# Reshaping a minibinder against an Arthrobacter concanavalin A-like domain

The starting design was an 82-residue minibinder that lay strand to strand against its target, a beta-xylosidase C-terminal concanavalin A-like domain-containing protein from Arthrobacter sp. ok909.

Target sequence: MCCRASAEAMVRLVLRVDDSHWYAVEAGQRHIRAVARIGPVHHEMGIAAWDPSAGSLQLEISCTDAPGAGQPGKNTGPDEVSLGFRQGGQSSTLARLDGRYLSSEVAGGFTGRVIGISVTGGSAVFKRFDYTARRPML

Starting binder: QLVEDKVSIDPDGRISVNGRPAPGHRVPPLALRNASLWFAIRERRFTISAEYDPEATEEDVRRLKAITAPSRPYVLDPERLN

This is the structural model for those sequences.
Amino acid sequence: MCCRASAEAMVRLVLRVDDSHWYAVEAGQRHIRAVARIGPVHHEMGIAAWDPSAGSLQLEISCTDAPGAGQPGKNTGPDEVSLGFRQGGQSSTLARLDGRYLSSEVAGGFTGRVIGISVTGGSAVFKRFDYTARRPML
Amino acid sequence: QLVEDKVSIDPDGRISVNGRPAPGHRVPPLALRNASLWFAIRERRFTISAEYDPEATEEDVRRLKAITAPSRPYVLDPERLN
Repeated sequence: MCCRASAEAMVRLVLRVDDSHWYAVEAGQRHIRAVARIGPVHHEMGIAAWDPSAGSLQLEISCTDAPGAGQPGKNTGPDEVSLGFRQGGQSSTLARLDGRYLSSEVAGGFTGRVIGISVTGGSAVFKRFDYTARRPML
Repeated sequence: QLVEDKVSIDPDGRISVNGRPAPGHRVPPLALRNASLWFAIRERRFTISAEYDPEATEEDVRRLKAITAPSRPYVLDPERLN
């Protein structure tokens, strides 16, 4: 997700199951951080400085299957959720988190994961939004 | 095995599905102020919903309502349709 924001805005890319179970990449004025909410726990999982003059900012959340995932009758573990950003052709990973905590078994909900973008304290223009979902072939 | 459904929104608000333009589907540019957009792909449908901060203006709300118009289902796997 590529964006341009006002100087005081906070921009987020969020992977959410519900209000109490989500992972986010949050871009502030000088820092980008990875944050996790798991029930009552709310914690910064990673942080990096960023330079607005170094090019367009791209916030990224990606899910990587466990080894052996997708094989019939085999599922050897939860996915890994990578939180990061790209700027000026360089990628930075802020955190790699266990995808188990974004599941119905932990959250207790009946909805799947959703992706969100948000702006607080100002405005932003999101120049591109890309969303890839995976599903079993029937 | 797993298959991927890809949705992209370009700077002009054009929606592409699996690398192909979705005919007749376009959203306003994604310009947000004190607001959130939520995107979901469920049952091979792509949907957009909005949440507004208390500080959102009436114009901002109107713009986001145009983005989140009810049910914009997209067929994400054309190989499964006749």

The binder's first strand paired with the target's Phe129 to Arg135, and its fourth with Ile115 to Val119. All structures and binding effects here were computed, with no experiment behind them. Each step edited the template, the best design so far. Edited residues are the binder's, and their contact partners are the target's.

## 1. L2Y + R42Y + R80Y

Leu2 rested against the target's Arg134, Arg135 and Pro136, while both loop arginines made little or no contact. Predicted binding was unchanged, and the template stayed. Tyr2 covered the same residues, and the other tyrosines found no partner.

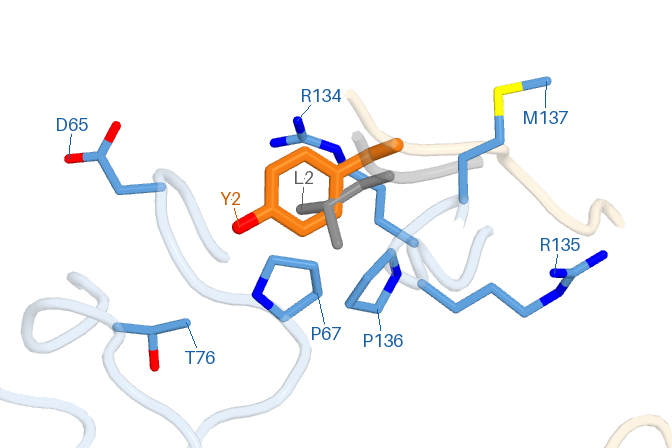
L2Y near the target's Arg134, Arg135 and Pro136, with the old side chain gray, the new one orange and target residues blue. Throughout, dashed lines are the polar contacts of just the one model drawn; a bond that most other predictions lack is treated as absent in the text.

## 2. Q1E + S49N

Gln1 made a backbone hydrogen bond to Met137, and Ser49 had no lasting contact. The pair left predicted binding where it was and was dropped. Glu1 kept the bond, which needs no particular side chain.

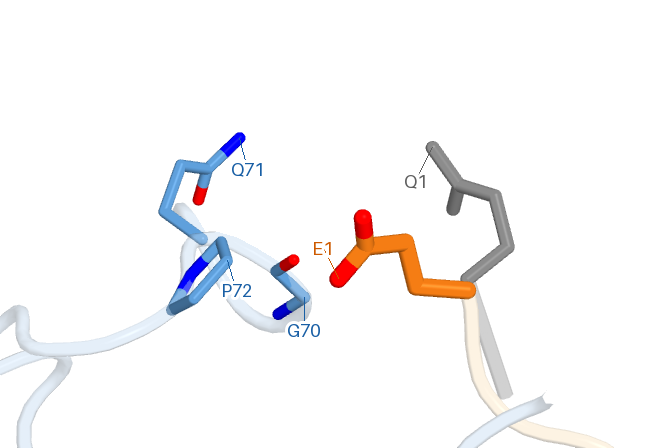
Q1E beside the target's Gly70, Gln71 and Pro72.

## 3. E4V + L32M

Glu4 touched Thr132 and formed a salt bridge with Arg134; Leu32 nestled among Ile117, Val119 and Phe126. Predicted binding was weaker, so neither edit was kept. Met32 preserved leucine's contacts, but Val4 lost both partners and the binder's N-terminus loosened, making the short valine the likelier cause.

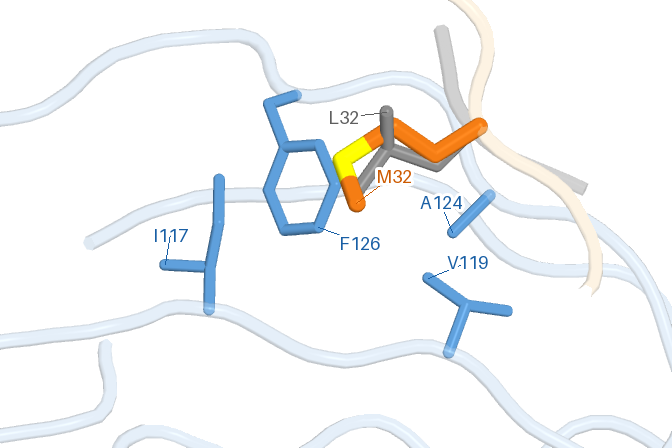
L32M among the target's Ile117, Val119 and Phe126.

## 4. D5E + A31E

Asp5 paired with Ala133's backbone and bridged to Arg135, whereas Ala31 only grazed Ala124 and Val125. The variant was discarded for weaker predicted binding. Glu5 retained both interactions and Glu31 reached Val125, so the contacts offered no clear explanation.

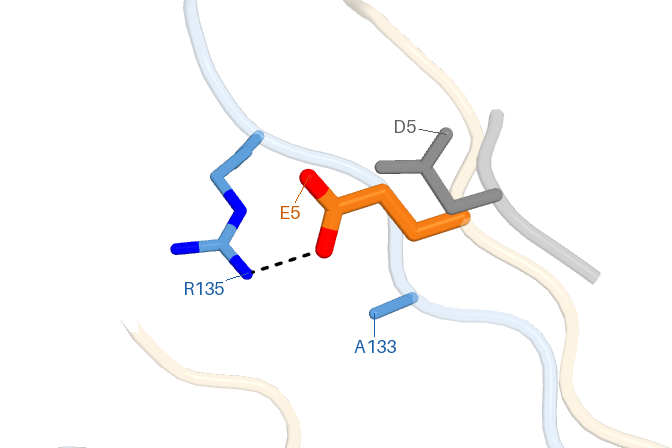
D5E with the target's Ala133 and Arg135.

## 5. Q1S + S36E + W38V

Gln1 held Met137's backbone. On the fourth strand, Ser36 touched Ser118 and Trp38 spread across Val14, Arg16 and Val114 to Gly116. Predicted binding weakened, and the template stood. Glu36 gained a salt bridge to Arg16, but Val38 reached only Val114. Losing the ring's broad cover may have outweighed the new charge pair.

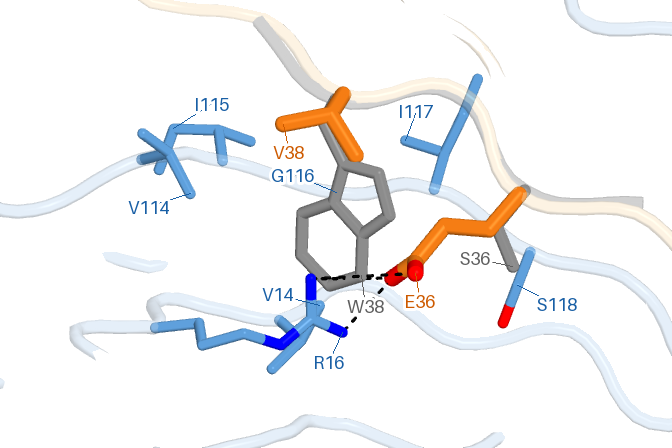
W38V and S36E near the target's Arg16, Val114 and Ser118.

## 6. E4M + P11M + I41M

Glu4 engaged Thr132 and Arg134, Pro11 met Lys127, and Ile41 lay on Tyr131 and Ala133. The methionines made no difference to predicted binding and were not retained. Each kept its predecessor's partners. Met4 did so without a salt bridge, suggesting that reach mattered more than charge there.

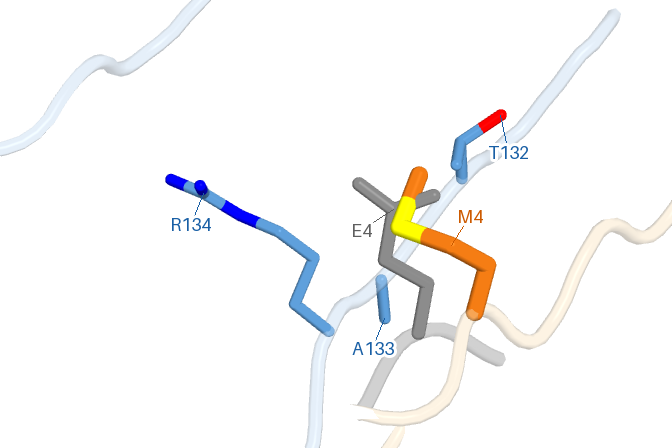
E4M alongside the target's Thr132 and Arg134.

## 7. S36T + E43D

Ser36 sat against Ser118, and Glu43, in a loop, had no steady partner. Predicted binding was stronger, and this became the template. Thr36 added a hydrogen bond to Ser118, and its branched side chain generally suits strands. Asp43 remained unengaged, so threonine was the more plausible contributor, though it was never tried alone.

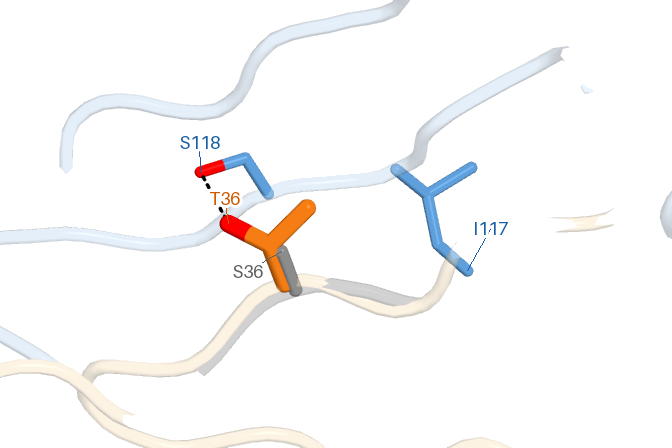
S36T next to the target's Ile117 and Ser118.

## 8. D5S + K6A

On the first strand, Asp5 bridged to Arg135 and Lys6 leaned on Thr132. Shortening both gave weaker predicted binding and was rejected. Ser5 kept the backbone bond but lost the salt bridge, and Ala6 hardly reached the target. Strand pairing apparently needed support from these side chains.

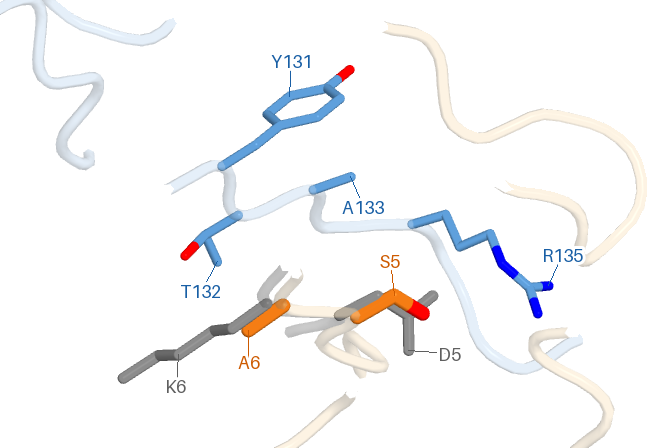
D5S and K6A opposite the target's Thr132, Ala133 and Arg135.

## 9. L30I + L32A + R33T

Leu30 bonded to and lay against Phe126, Leu32 filled the Ile117, Val119 and Phe126 patch, and Arg33 touched Ser123. Predicted binding was far weaker, and the edits were abandoned. Ile30 lost its backbone bond, Ala32 retained only Phe126 from the patch, and Thr33 left Ser123. Uncovering this hydrophobic surface was probably costly.

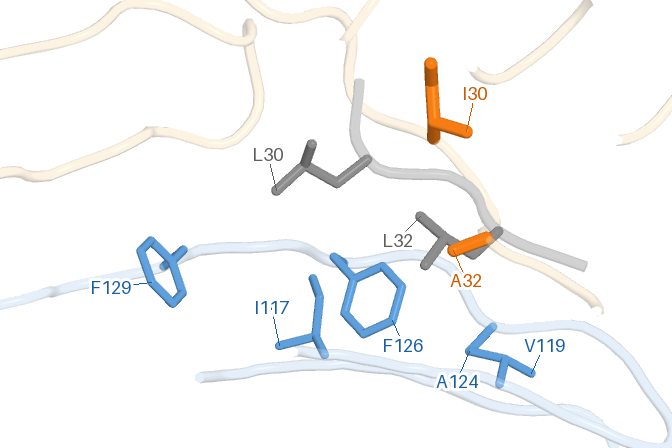
L32A and L30I by the target's Ile117, Val119 and Phe126.

## 10. F46H + A66P + A69G

Phe46, on the fifth strand, just brushed Tyr131; neither loop alanine held the target. Predicted binding became far stronger, and all three edits entered the template.

The pose shifted. His46 packed against Cys63 and Tyr131, with backbone bonds to Cys63 and Arg134. The fifth strand now paired on both sides, with the target's Leu57 to Cys63 and Val125 to Arg134, which probably explained the gain. Pro66 and Gly69 made no steady contact but could have altered the binder's shape, so histidine could not take sole credit.

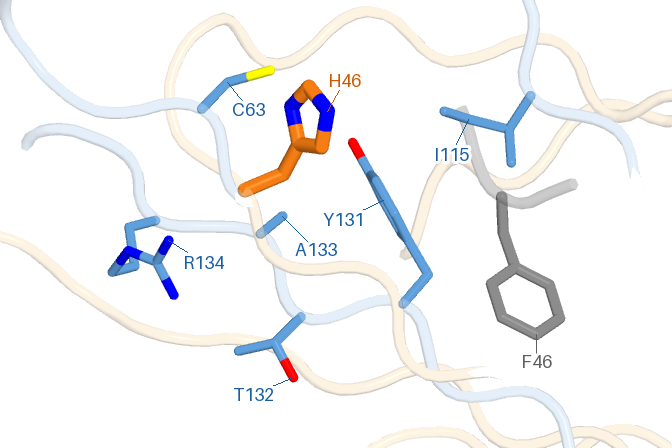
F46H near the target's Cys63, Tyr131 and Arg134, with the old binder laid onto the new pose.

## 11. L32I + L76V

Leu32 occupied its hydrophobic patch, and Leu76 now touched Phe129 and Tyr131. With predicted binding level, the template remained. Val76 gave up Phe129, but Ile32 still reached Ile117, Val119 and Phe126, so a similarly sized aliphatic group seemed sufficient.

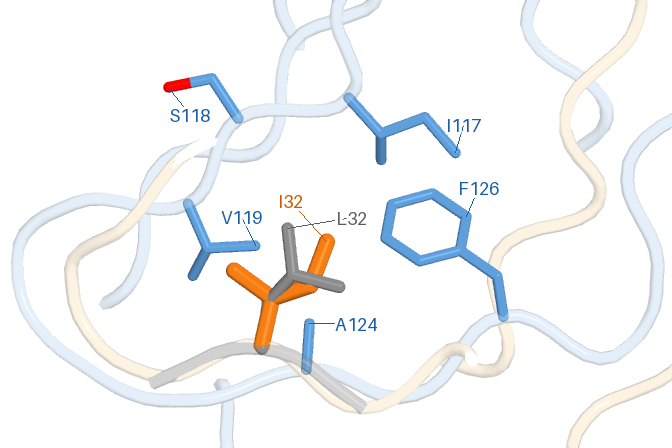
L32I facing the target's Ile117, Val119 and Phe126.

## 12. T47Y + S49K + D53L

These fifth-strand residues paired with Thr132, Asp130 and Val125, respectively, and Thr47 also hydrogen-bonded to Ser62 and Arg134. Predicted binding held steady, and nothing was carried forward. Tyr47 traded those extra bonds for packing, and Lys49 reached Glu60. All three backbone pairings survived, which likely explained the tolerance.

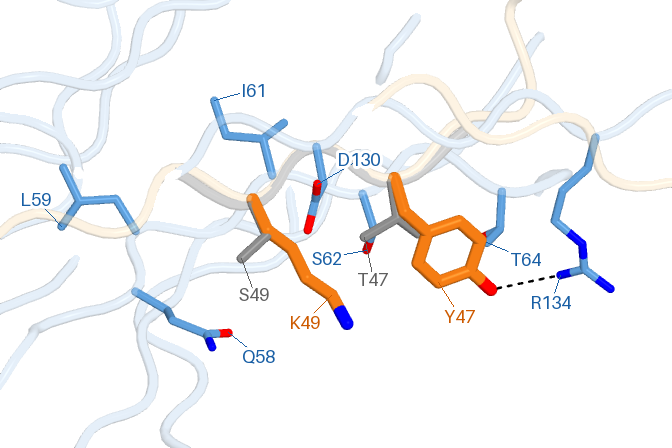
T47Y and S49K near the target's Ser62, Asp130 and Arg134.

## 13. I41L + E51P

Ile41 touched Ile115 and Tyr131; Glu51 hydrogen-bonded to Ser56 and paired with Lys127 and Arg128. No change in predicted binding followed, so the template stayed. Leu41 kept both contacts. Pro51, lacking an amide hydrogen, lost the Arg128 backbone bond as well as the bond to Ser56, but new packing on Arg128 may have compensated.

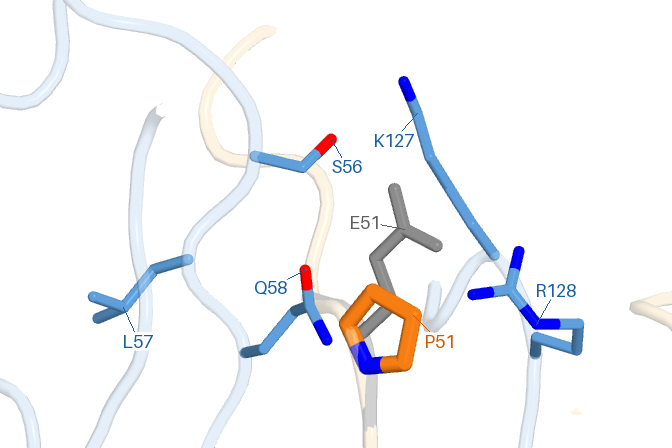
E51P amid the target's Ser56, Lys127 and Arg128.

## 14. W38E + I41F

Trp38 covered Arg16 and Val114 to Gly116, with Ile41 nearby on Ile115 and Tyr131. The pair matched the template in predicted binding and was set aside. Glu38 bridged to Arg16, while Phe41 extended to Leu15, Arg113 and Val114. Together these perhaps replaced the tryptophan's contribution.

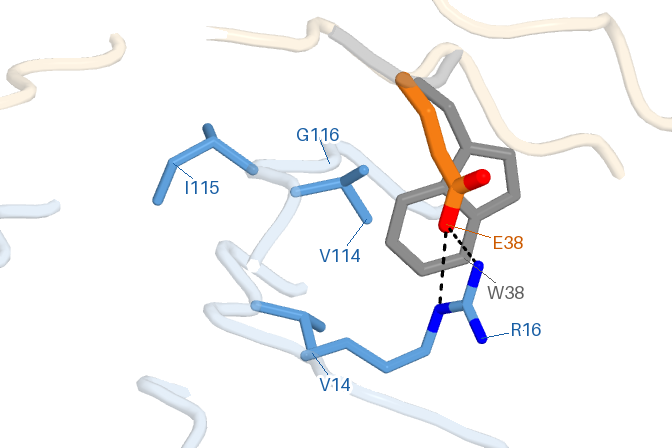
W38E near the target's Arg16 and Val114.

## 15. H46L + T47I + D53L

His46 paired with Cys63, Thr47 with Thr132, and Asp53 with Val125. Far weaker predicted binding ruled this variant out. The pose shifted again: Leu46 and Ile47 lost steady contact, and Leu53 moved to Thr120. Since D53L had been tolerated in step 12, the edits at 46 and 47 were the likelier reason the strand disengaged.

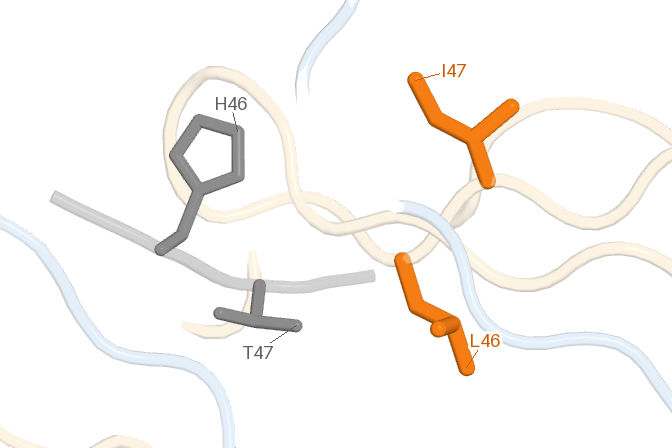
H46L and T47I, with the old binder laid onto the new pose and no target residue close enough to draw.

## 16. I9L + Y52D + D77Q

Ile9 lay on Phe129, Asp77 bridged to Arg135, and Tyr52 contacted Ser6, Val11, Trp50, Leu57, Ala124 and Phe126. Predicted binding was much the same, and the edits were dropped. Leu9 kept its contacts and Gln77 lost its bridge. Asp52 shed most of the ring's packing but still paired with Leu57, and a new salt bridge to Arg4 possibly offset the loss.

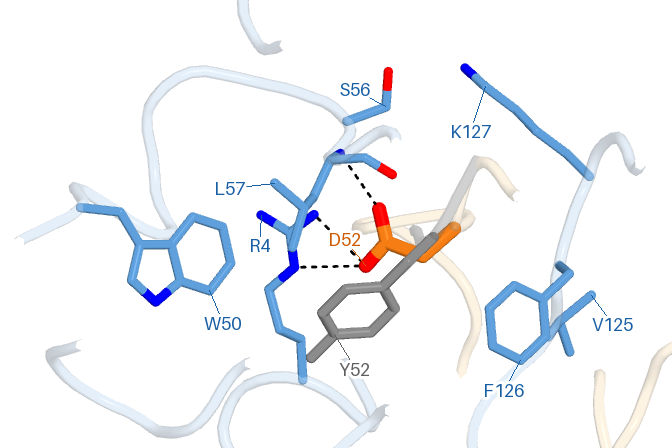
Y52D near the target's Arg4, Trp50 and Leu57.

## 17. D53W + E58Y

Asp53 paired with Val125 and touched Lys127; Glu58, on the helix, bonded to Cys3's backbone and touched Ala5. The aromatics left predicted binding unaltered and were not adopted. Trp53 added packing on Val125, and Tyr58 on Cys3 and Arg4, evidently to little benefit.

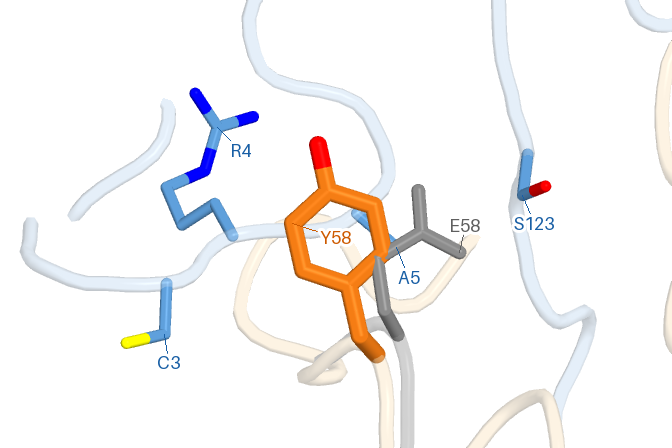
E58Y beside the target's Cys3, Arg4 and Ala5.

## 18. V7K + P54W

Val7 paired with and packed against Tyr131, while Pro54 sat by Trp50 and Pro52. Predicted binding again held level, leaving the template in place. Lys7 kept its backbone bond but brought positive charge near Arg135. Trp54 added contacts with Arg4 and Gln29, so the effects may have cancelled.

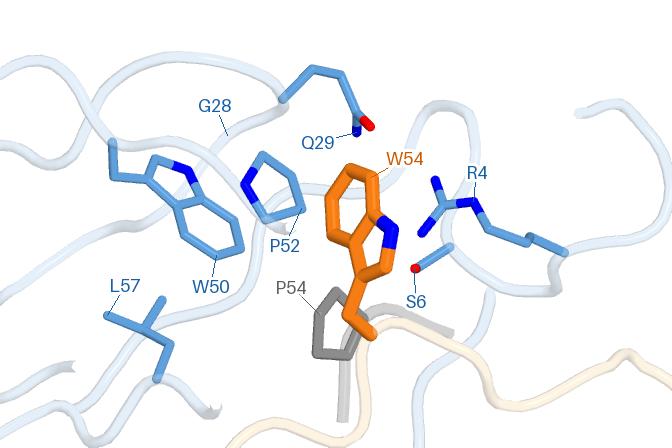
P54W near the target's Arg4, Gln29, Trp50 and Pro52.

## What the target wants

The best design came from step 10 and carried S36T + E43D + F46H + A66P + A69G. Its predicted binding was far stronger than the start's, with a confidently modelled interface.

Final binder: QLVEDKVSIDPDGRISVNGRPAPGHRVPPLALRNATLWFAIRDRRHTISAEYDPEATEEDVRRLKPITGPSRPYVLDPERLN

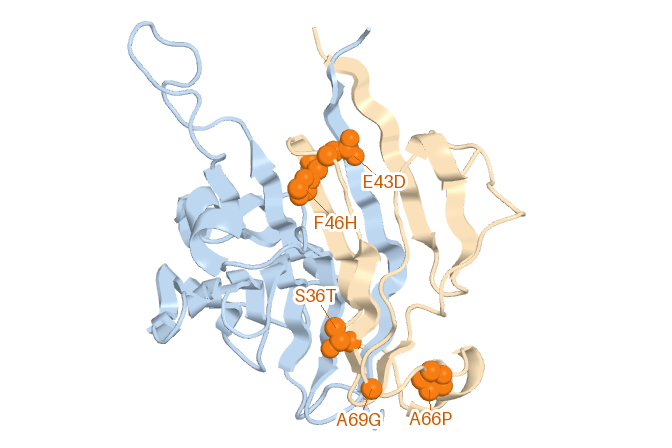
The final complex, with the target pale blue, the binder pale orange and side chains that differ from the start as orange spheres.

The predictions favored extensive backbone pairing through the binder's first, fourth and fifth strands. The fifth engaged with His46 alongside Pro66 and Gly69, and accepted threonine or tyrosine at 47. Elsewhere on the binder, they favored Leu30 and leucine or isoleucine at 32 for the target's Phe126 patch, Thr36 opposite Ser118, a long side chain at 4, and Asp5 facing Arg135. Position 38 suited tryptophan, or glutamate accompanied by Phe41.

The combinations to avoid were those that shrank side chains at binder positions 4 to 6 or 32, put valine at 38, or joined Leu46 with Ile47. D5E + A31E also fared poorly, while extra aromatic bulk at the interface's edges brought no predicted gain.